# Side-chain swaps in a minibinder against a Roadblock/LAMTOR2 domain protein

The binder covered an exposed β-strand edge and the neighbouring helical face of a Roadblock/LAMTOR2 domain-containing protein from Myxococcales. This surface mixed aliphatic and aromatic side chains with charged ones. All structures were computed, and every binding outcome is a prediction from a modelled interface, not a measurement.

Target sequence: MLNEGPDRFRSGPSRISGRRMFSEALQRFVEETGAQLAIFCDYEGEAIGQASAGPDDFEVKLTGAQLGAVTAELQRLARAYGQEERASYSFATGTTTLLVEALPGNYYLVAAVADPARVPCARWHLAAVARRFEAEL

Starting binder: MISEEEAERVAEEFVAELEEQFRERAESGDGGDSQYSIDIDIDSDPDMIEVLIMFVVLMRRRRRRRR

A model of the two together, with the target as the first chain:
């Protein structure tokens, strides 16, 4: 059996309906944490849901394809060391912290947080979103 | 704004830190239930996006060289 079986697919609605649900949850995450951006990607780098704090600002520069490439290379590297697929990542510069939650099936949640004081809260919330999204797959 | 050479240097350090943290976890061997995280501070003033793009470039170069 190559998939999780029917009882592991929680989404009965169409794929379009599921994408709206994921994006709505990410919008709530962005509003609650002050994250600049949150994206849920599949293993091909296709964004399944996304939200951002910027209205039409050009500063939101990450595409699904770019995030897919980054997370694919993270996964390849983790596999070379026998790591679990459920790793959490935090990559911080002086201006931004990128939070990544790897989910089974090579799905990824990614969030960008500007304010370092908000990062612990955002980590906790993103992990909770990851568990919720995992249950819906 | 950073040069490509600086982005590459920063990305190489990023890869080295990733590998060290993965190695340390692999060598612990117990696979504990505590949430494991990889936390890396990029100690420079480059745009996060530029470092991540260079990370992808570096990893693809390593595969082409059959490391």
């Amino acid at each position: 059996m190559l998939n999780e079986g029917p009882d592991r697919f929680r989404s009965g609605p169409s794929r379009i309906s599921g994408r709206r649900m994921f994006s709505e949850a990410l919008q709530r995450f962005v509003e609650e944490t002050g994250a600049q951006l949150a994206i849920f990607c599949d293993y091909e780098g296709e964004a399944i849901g996304q939200a951002s704090a910027g209205p039409d600002d050009f500063e939101v520069k990450l595409t699904g394809a770019q995030l897919g490439a980054v997370t694919a290379e993270l996964q390849r590297l983790a596999r070379a060391y026998g790591q679990e697929e459920r790793a959490s990542y935090s990559f911080a510069t002086g201006t931004t912290t990128l939070l990544v939650e790897a989910l089974p099936g090579n799905y990824y949640l990614v969030a960008a947080v500007a304010d370092p004081a908000r990062v612990p809260c955002a980590r906790w919330h993103l992990a909770a979103v990851a568990r919720r999204f995992e249950a819906e797959l | 704004m950073i040069s490509e050479e600086e982005a590459e240097r920063v990305a190489e350090e990023f890869v080295a830190e990733l590998e060290e943290q993965f190695r340390e976890r692999a060598e612990s061997g117990d696979g504990g239930d505590s949430q494991y995280s990889i936390d890396i501070d990029i100690d420079s003033d480059p745009d996060m996006i530029e470092v991540l793009i260079m990370f992808v470039v570096l990893m693809r170069r390593r595969r082409r060289r059959r490391r």

The 67-residue binder laid its strand alongside target Ser88 to Ala92. Its first helix rested against target Leu77 and Tyr81, and its second against target Val70 and Glu73. Each step applied swaps to the best design so far and was compared with it.

## Step 1: Phe14Gln, Glu19Leu, Gln35His, Pro46Thr

With Phe14Gln, Glu19Leu, Gln35His and Pro46Thr, predicted affinity fell sharply. In the first helix, Gln14 lost the contact with target Phe91, and Leu19 could not hydrogen-bond to target Tyr81. In the loops, His35 added hydrogen bonds to target Ser90 and Arg123, while Thr46 made no lasting contact. The helix losses may have outweighed these gains.

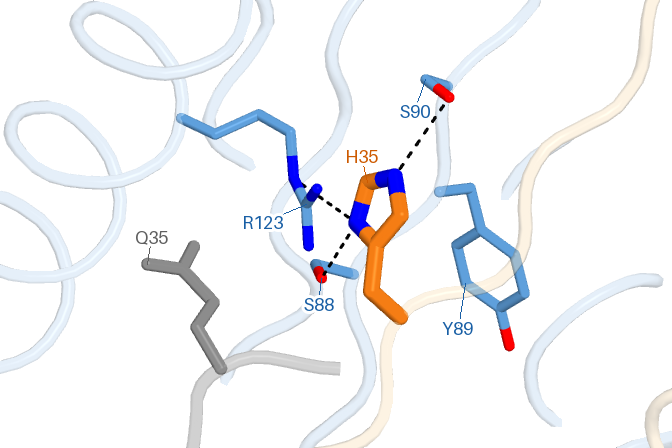
Gln35His near target Ser88, Tyr89, Ser90 and Arg123, with the old binder overlaid on the new pose (old side chain gray, new orange, target blue). These views use one predicted model apiece and draw its polar contacts as dashes; only those that persist from model to model count as bonds in the text.

## Step 2: Phe14Leu, Arg23Lys, Ala26Ile, Phe55Leu

When Phe14Leu, Arg23Lys, Ala26Ile and Phe55Leu were introduced, the predicted verdict was impairment. Leu14 still reached target Phe91 and Ile26 leaned on target Tyr81, but Lys23 dropped the hydrogen bond to that tyrosine. In the second helix, Phe55 had covered target Val70, Glu73 and Leu74, whereas leucine only grazed Glu73, probably leaving a hydrophobic patch underfilled.

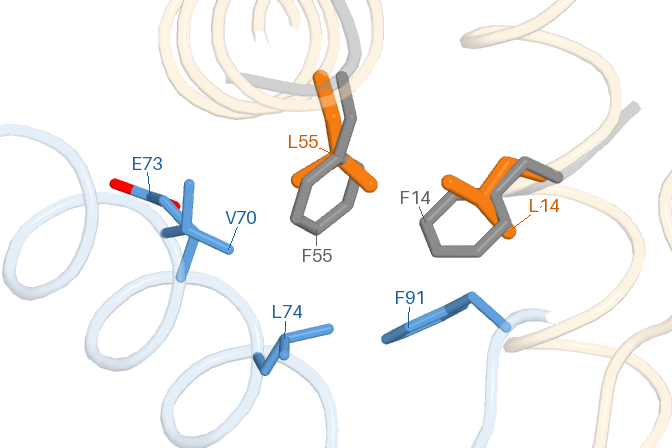
Phe55Leu and Phe14Leu with target Val70, Glu73, Leu74 and Phe91.

## Step 3: Gly31Glu, Ile38Val

Gly31Glu and Ile38Val disfavored binding in the model. Loop position 31 stayed clear of the target. In the strand, Val38 kept isoleucine's backbone hydrogen bonds to target Ser88 and Ser90 and its contact with target Tyr89. The contacts did not explain the decline.

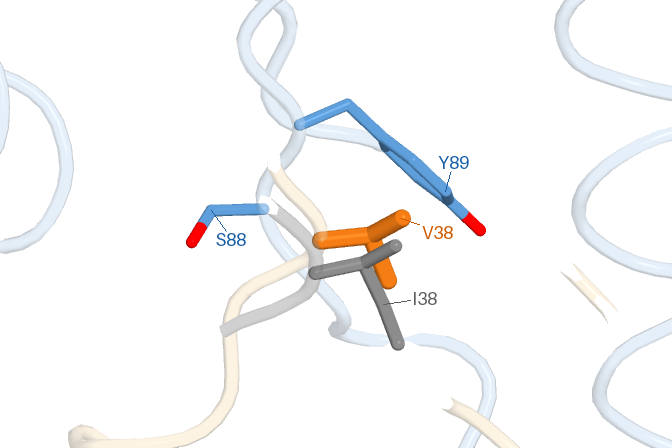
Ile38Val with target Ser88 and Tyr89.

## Step 4: Arg23Lys, Gly32Ala, Phe55Arg, Arg63Ala

Predicted affinity for the Arg23Lys, Gly32Ala, Phe55Arg and Arg63Ala variant went far down. The complex could not be modelled reliably, so new contacts were unknown. Arg55 brought charge to a position that had faced target Val70 and Leu74, and Ala63 could not replace the salt bridge to target Glu73. Either might have contributed.

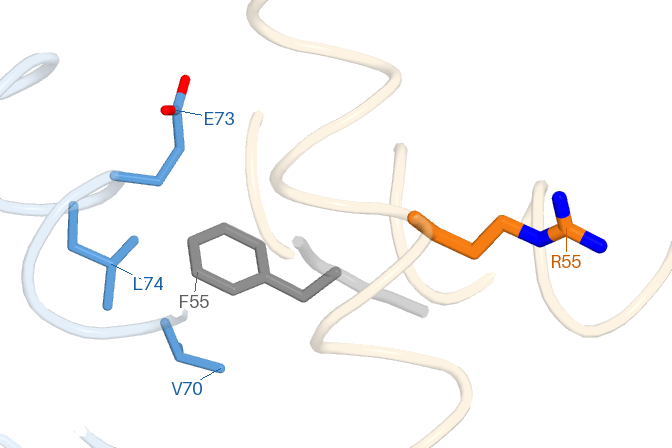
Phe55Arg with target Val70, Glu73 and Leu74.

## Step 5: Gly32Pro, Ile38Thr, Ile40Val, Ile42Val

For Gly32Pro, Ile38Thr, Ile40Val and Ile42Val, the model expected binding to fall steeply. Pro32 stayed off the target, and the strand kept its backbone pairing. However, Val40 lost target Phe91, Val42 lost target Thr93, and Thr38 set a polar group against target Tyr89. Trimming these isoleucines together probably thinned the hydrophobic layer beside the paired strands.

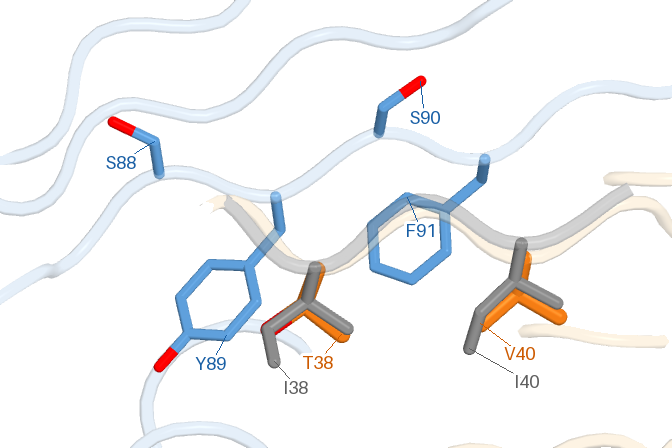
Ile38Thr and Ile40Val with target Ser88, Tyr89, Ser90 and Phe91.

## Step 6: Ala26Asp, Tyr36Trp, Ile42Leu, Arg60Tyr

Ala26Asp, Tyr36Trp, Ile42Leu and Arg60Tyr weakened predicted affinity. Asp26 touched target Tyr81, Trp36 added contact with target Gln83 and Ala87, and Leu42 shifted from target Thr93 to Phe91. Tyr60 made no steady contact. Elsewhere, binder Glu19 lost its hydrogen bond to target Tyr81 and binder Phe22 left target Tyr89, suggesting a less well seated first helix.

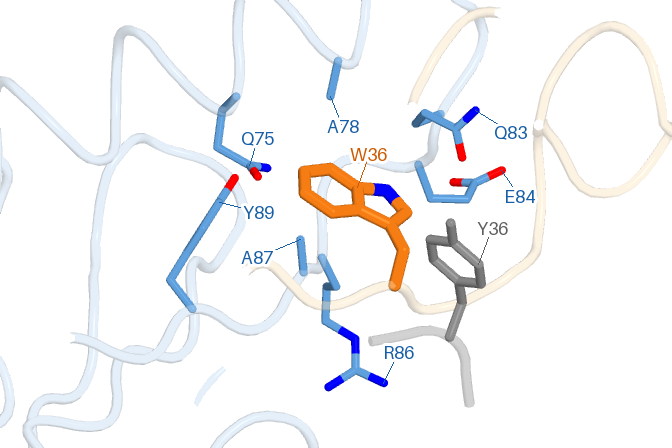
Tyr36Trp with target Gln83, Glu84, Arg86, Ala87 and Tyr89 among the residues drawn.

## Step 7: Ile40Val, Asp41Ser

With the binder carrying Ile40Val and Asp41Ser, predicted affinity held about steady. Val40 retained the backbone bonds to target Ser90 and Ala92 and the contact with target Phe91. Ser41, like aspartate, only brushed target Ala92. Binder Ile42 slipped off target Thr93, but valine at 40 appeared tolerable in this setting.

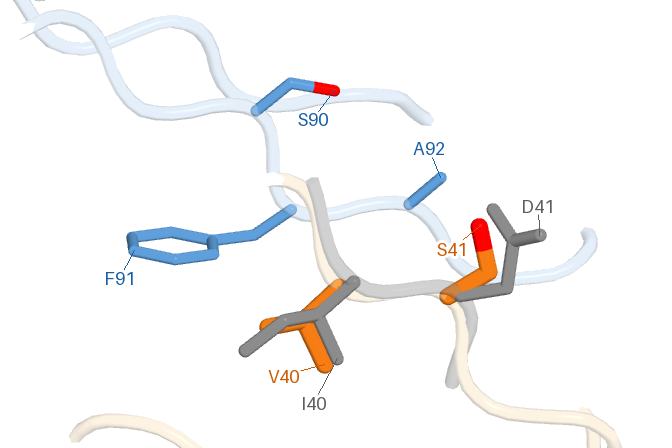
Ile40Val and Asp41Ser with target Ser90, Phe91 and Ala92.

## Step 8: Glu19Tyr, Arg23Lys, Arg25Val, Gln35His

Once Glu19Tyr, Arg23Lys, Arg25Val and Gln35His were introduced, the computed verdict was poorer binding. Tyr19 and Val25 kept their positions' packing, but the first helix lost its hydrogen bonds to target Tyr81 and Gln83, and Lys23 hardly reached Tyr81. His35 traded a hydrogen bond to target Ser88 for contact with target Arg86. Packing apparently did not compensate for the combined polar losses.

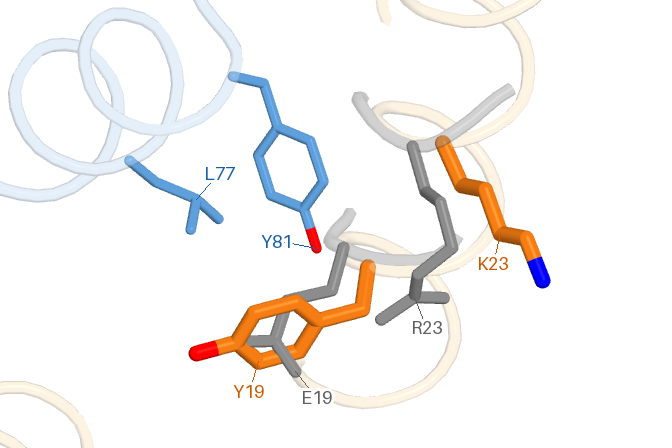
Glu19Tyr and Arg23Lys with target Leu77 and Tyr81.

## Step 9: Leu18Arg, Phe22Val, Ile38Gln, Val56Ile

Leu18Arg, Phe22Val, Ile38Gln and Val56Ile strongly disfavored predicted binding. No trustworthy arrangement of the complex emerged. Leu18 had sat against target Leu74, Leu77 and Phe91, while Phe22 and Ile38 had both met target Tyr89. Adding charge and polarity while removing a ring plausibly disrupted this hydrophobic core.

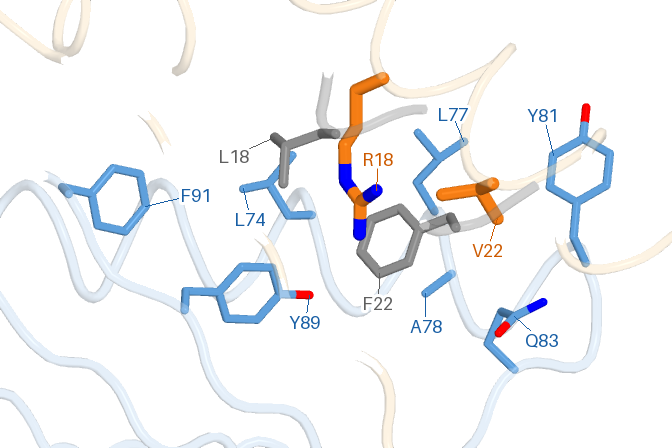
Phe22Val and Leu18Arg with target Leu74, Leu77, Ala78, Tyr81, Gln83, Tyr89 and Phe91.

## Step 10: Ala26Trp, Ser37Glu

Predicted affinity for the Ala26Trp and Ser37Glu variant stayed about the same. In the first helix, Trp26 rested on target Tyr81, which alanine had only skimmed. In the strand, Glu37 touched target Arg123 without keeping serine's hydrogen bond or forming a salt bridge. The added contact brought no evident net benefit.

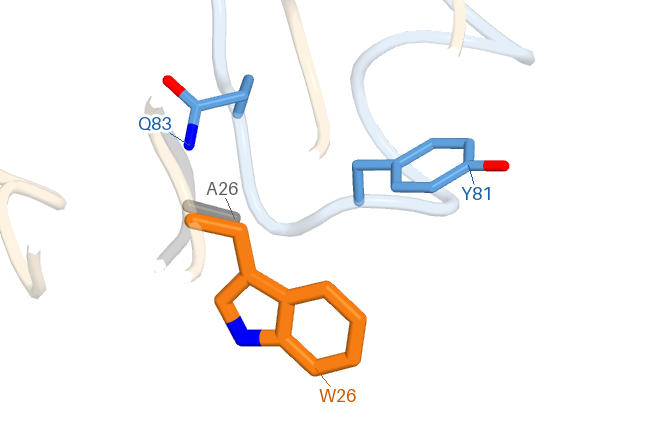
Ala26Trp with target Tyr81 and Gln83.

## Step 11: Ile49Val, Ile53Phe

For Ile49Val and Ile53Phe, the model expected binding to hold. In the second helix, Val49 gave up target Lys61 and Leu62 and just grazed target Gln66. Phe53 lost isoleucine's faint contact with that glutamine. These contacts therefore seemed peripheral.

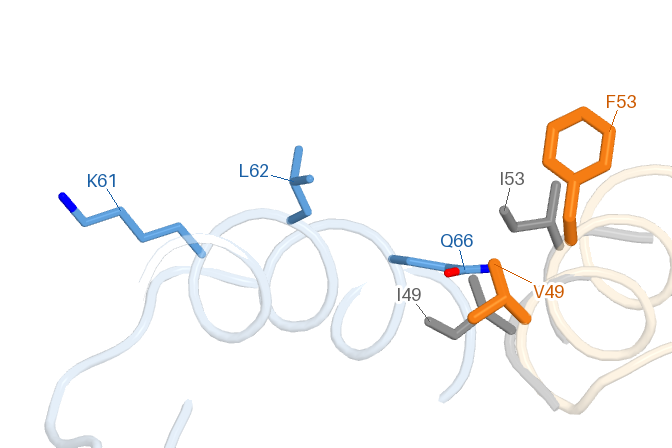
Ile49Val and Ile53Phe with target Lys61, Leu62 and Gln66.

## Step 12: Arg23Leu, Ile40Leu, Met48Tyr, Arg63Tyr

Arg23Leu, Ile40Leu, Met48Tyr and Arg63Tyr greatly weakened computed affinity. Early in the second helix, methionine had nestled against target Phe91, Thr93 and Leu98; Tyr48 met target Thr96 instead, perhaps because its rigid ring fitted poorly. Leu40 lost target Phe91 and the backbone bond to target Ser90. Leu23 forfeited the hydrogen bond to target Tyr81, and Tyr63 the salt bridge to target Glu73.

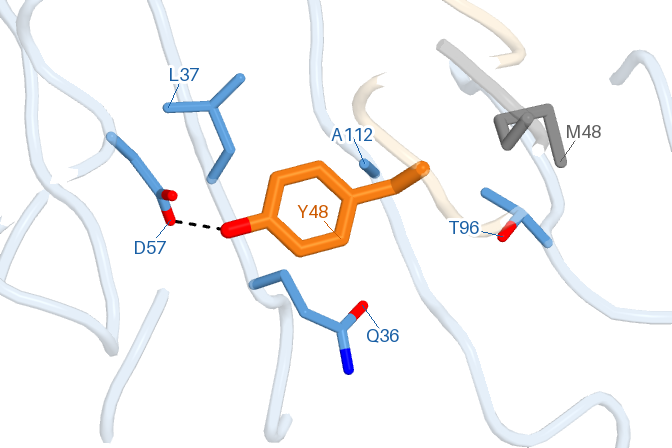
Met48Tyr with target Gln36, Leu37, Asp57, Thr96 and Ala112, the old binder overlaid on the new pose.

## Step 13: Phe22Leu, Ile40Val, Ile42Val, Asp45Glu

With Phe22Leu, Ile40Val, Ile42Val and Asp45Glu, predicted affinity fell. Leu22 kept most of phenylalanine's partners but missed target Tyr89. Val42 lost its backbone bond to target Ala92 and its contact with target Thr93. Val40 kept its contacts, and loop residue Glu45 made no steady ones. The losses at 22 and 42 were the likelier causes.

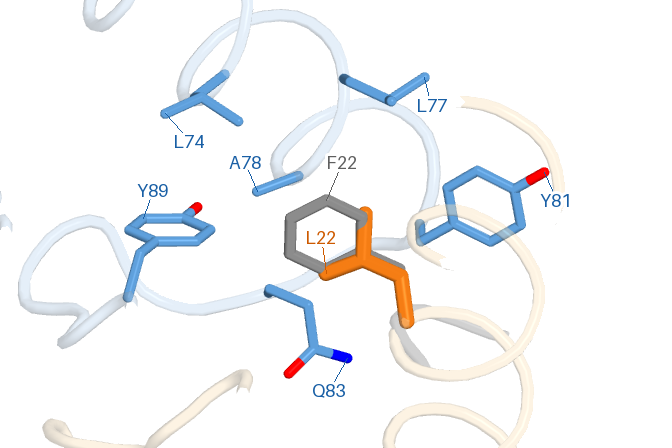
Phe22Leu with target Leu74, Leu77, Ala78, Tyr81, Gln83 and Tyr89.

## Step 14: Glu19Ile, Ser37Thr, Ile38Leu, Phe55His

When Glu19Ile, Ser37Thr, Ile38Leu and Phe55His were introduced, the predicted verdict was severe impairment. The model could not place the binder with confidence. Ile19 could not hydrogen-bond to target Tyr81, Leu38 lacked the β-branching that suits strands, and His55 was more polar than the ring that had covered target Val70 and Leu74. These remained possible explanations only.

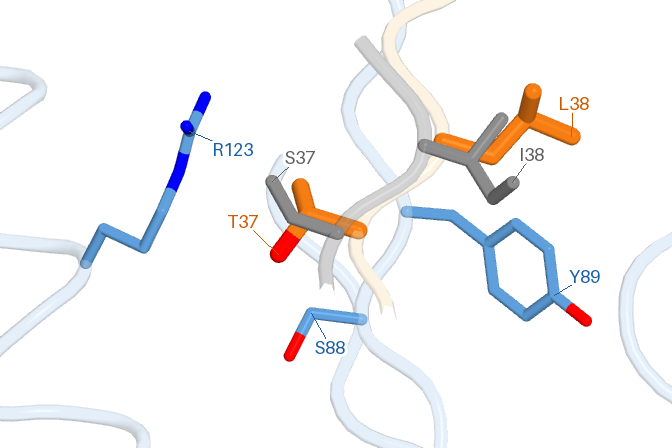
Ile38Leu and Ser37Thr with target Ser88, Tyr89 and Arg123.

## Step 15: Phe22Tyr, Arg23Gln

Phe22Tyr and Arg23Gln had a roughly neutral influence on predicted binding. Tyr22 kept the contacts with target Leu77, Ala78, Tyr81 and Gln83 and hydrogen-bonded to target Tyr89. Gln23 touched target Tyr81 without arginine's hydrogen bond. Retaining an aromatic ring at 22 probably preserved the core, and the polar changes may have balanced.

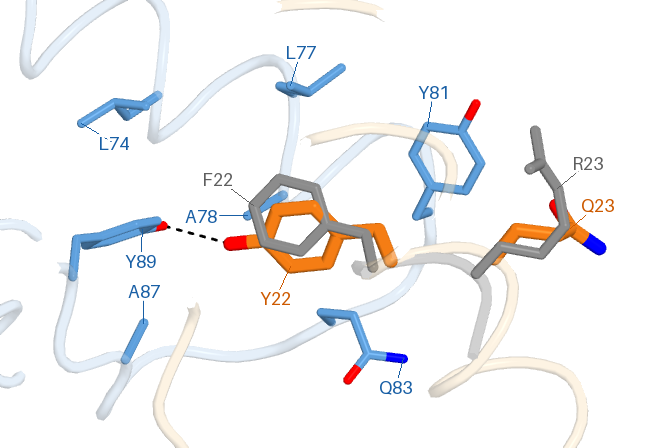
Phe22Tyr and Arg23Gln with target Leu77, Ala78, Tyr81, Gln83 and Tyr89 among the residues drawn.

## Step 16: Val10Ala, Gln35Gly, Ser37Thr, Ile40Val

Predicted affinity for the Val10Ala, Gln35Gly, Ser37Thr and Ile40Val variant went up. It replaced the starting binder as the best design so far, and all four swaps were carried forward. Ala10 lay off the interface, and Val40 kept isoleucine's contacts. Thr37 exchanged a hydrogen bond to target Arg123 for packing against target Ser88.

Gly35 gave up a hydrogen bond to target Ser88 but bonded through its backbone to target Glu84. Binder Tyr36 also gained contact with target Gln83 and Glu84, hydrogen-bonding to the latter's backbone. Glycine's flexibility may have let the loop settle closer, although no swap was isolated.

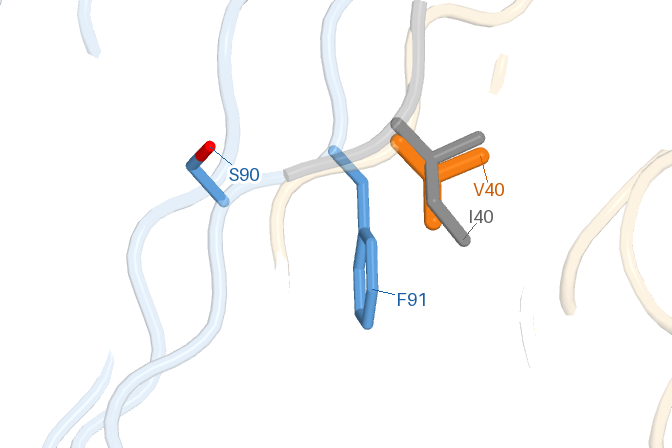
Ile40Val with target Ser90 and Phe91.

## Step 17: Phe22Tyr, Asp39Arg

For Phe22Tyr and Asp39Arg, the model expected a large fall in binding. In the strand, Asp39 had hydrogen-bonded to target Ser90 and formed a salt bridge with target Arg123; Arg39 lost both and set positive charge beside that arginine. Tyr22 lost target Tyr89, and binder Tyr36 left target Glu84. Because Phe22Tyr had been tolerated in step 15, albeit in another background, charge reversal was the likelier cause.

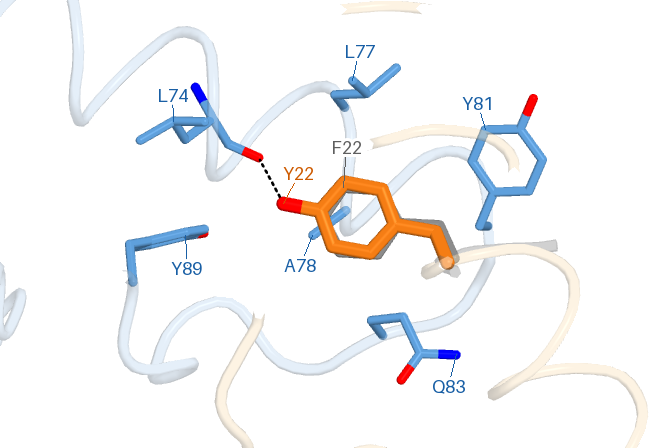
Phe22Tyr with target Leu74, Leu77, Ala78, Tyr81, Gln83 and Tyr89.

## Step 18: Pro46Leu, Met48Ile

Pro46Leu and Met48Ile improved predicted affinity, and both were kept. Loop residue Pro46 had made no stable contact, whereas the Leu46 backbone hydrogen-bonded to target Thr93 and Thr95. Ile48 gave up target Thr97 and Leu98 but gained contact with target Phe91 and a backbone bond to target Thr96. Binder Ser44 also paired with target Gly94, and binder Tyr36 with target Arg86, while binder Leu18 lost target Leu74.

Removing proline frees a backbone NH, which may have helped the loop engage. However, threonine at 46 had made no such bonds in step 1, and neither swap was tested alone.

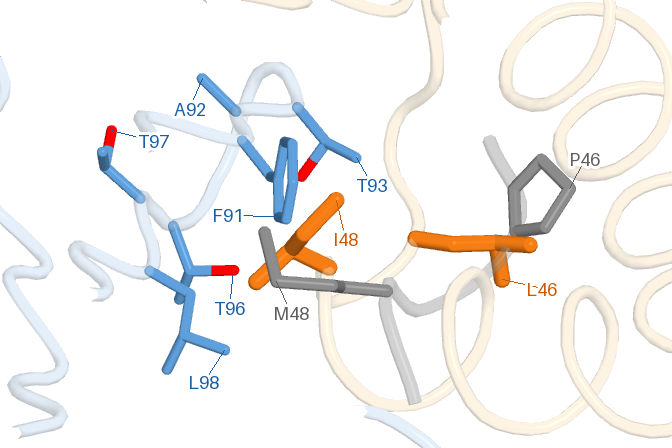
Met48Ile and Pro46Leu with target Phe91, Ala92, Thr93, Thr96, Thr97 and Leu98.

## The final design

The best design overall carried Val10Ala, Gln35Gly, Ser37Thr, Ile40Val, Pro46Leu and Met48Ile. It was predicted to bind better than the starting binder, with a confidently modelled interface.

Final binder: MISEEEAERAAEEFVAELEEQFRERAESGDGGDSGYTIDVDIDSDLDIIEVLIMFVVLMRRRRRRRR

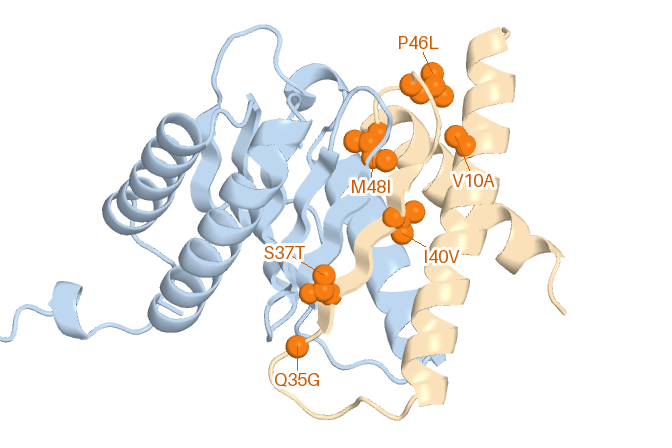
The whole final complex, with the target pale blue, the binder pale orange and side chains that differ from the start as orange spheres.

## What this target wants from a binder

The predictions favored a binder strand paired with target Ser88 to Ala92, extended by backbone hydrogen bonds at both ends. Glycine at binder 35 and leucine at 46 accompanied those extensions. Along the strand, they favored Tyr36, isoleucine at 38 and 42, isoleucine or valine at 40, and aspartate at 39 facing target Arg123.

Beside the strand, they favored hydrophobic cover for target Val70, Leu74, Leu77, Tyr89 and Phe91. This came from binder Phe14, Leu18, an aromatic ring at 22, Ile48, Leu52, Phe55 and Val56. Around the rim, the favored designs kept binder Glu19 and Arg23 at target Tyr81, Arg25 at target Gln83 and Arg63 at target Glu73.

The predictions disfavored designs with charged or small residues in the hydrophobic core, several shortened strand side chains, several rim hydrogen bonds removed together, or positive charge at binder 39. Because swaps always came in groups, these preferences remain inferences about individual positions.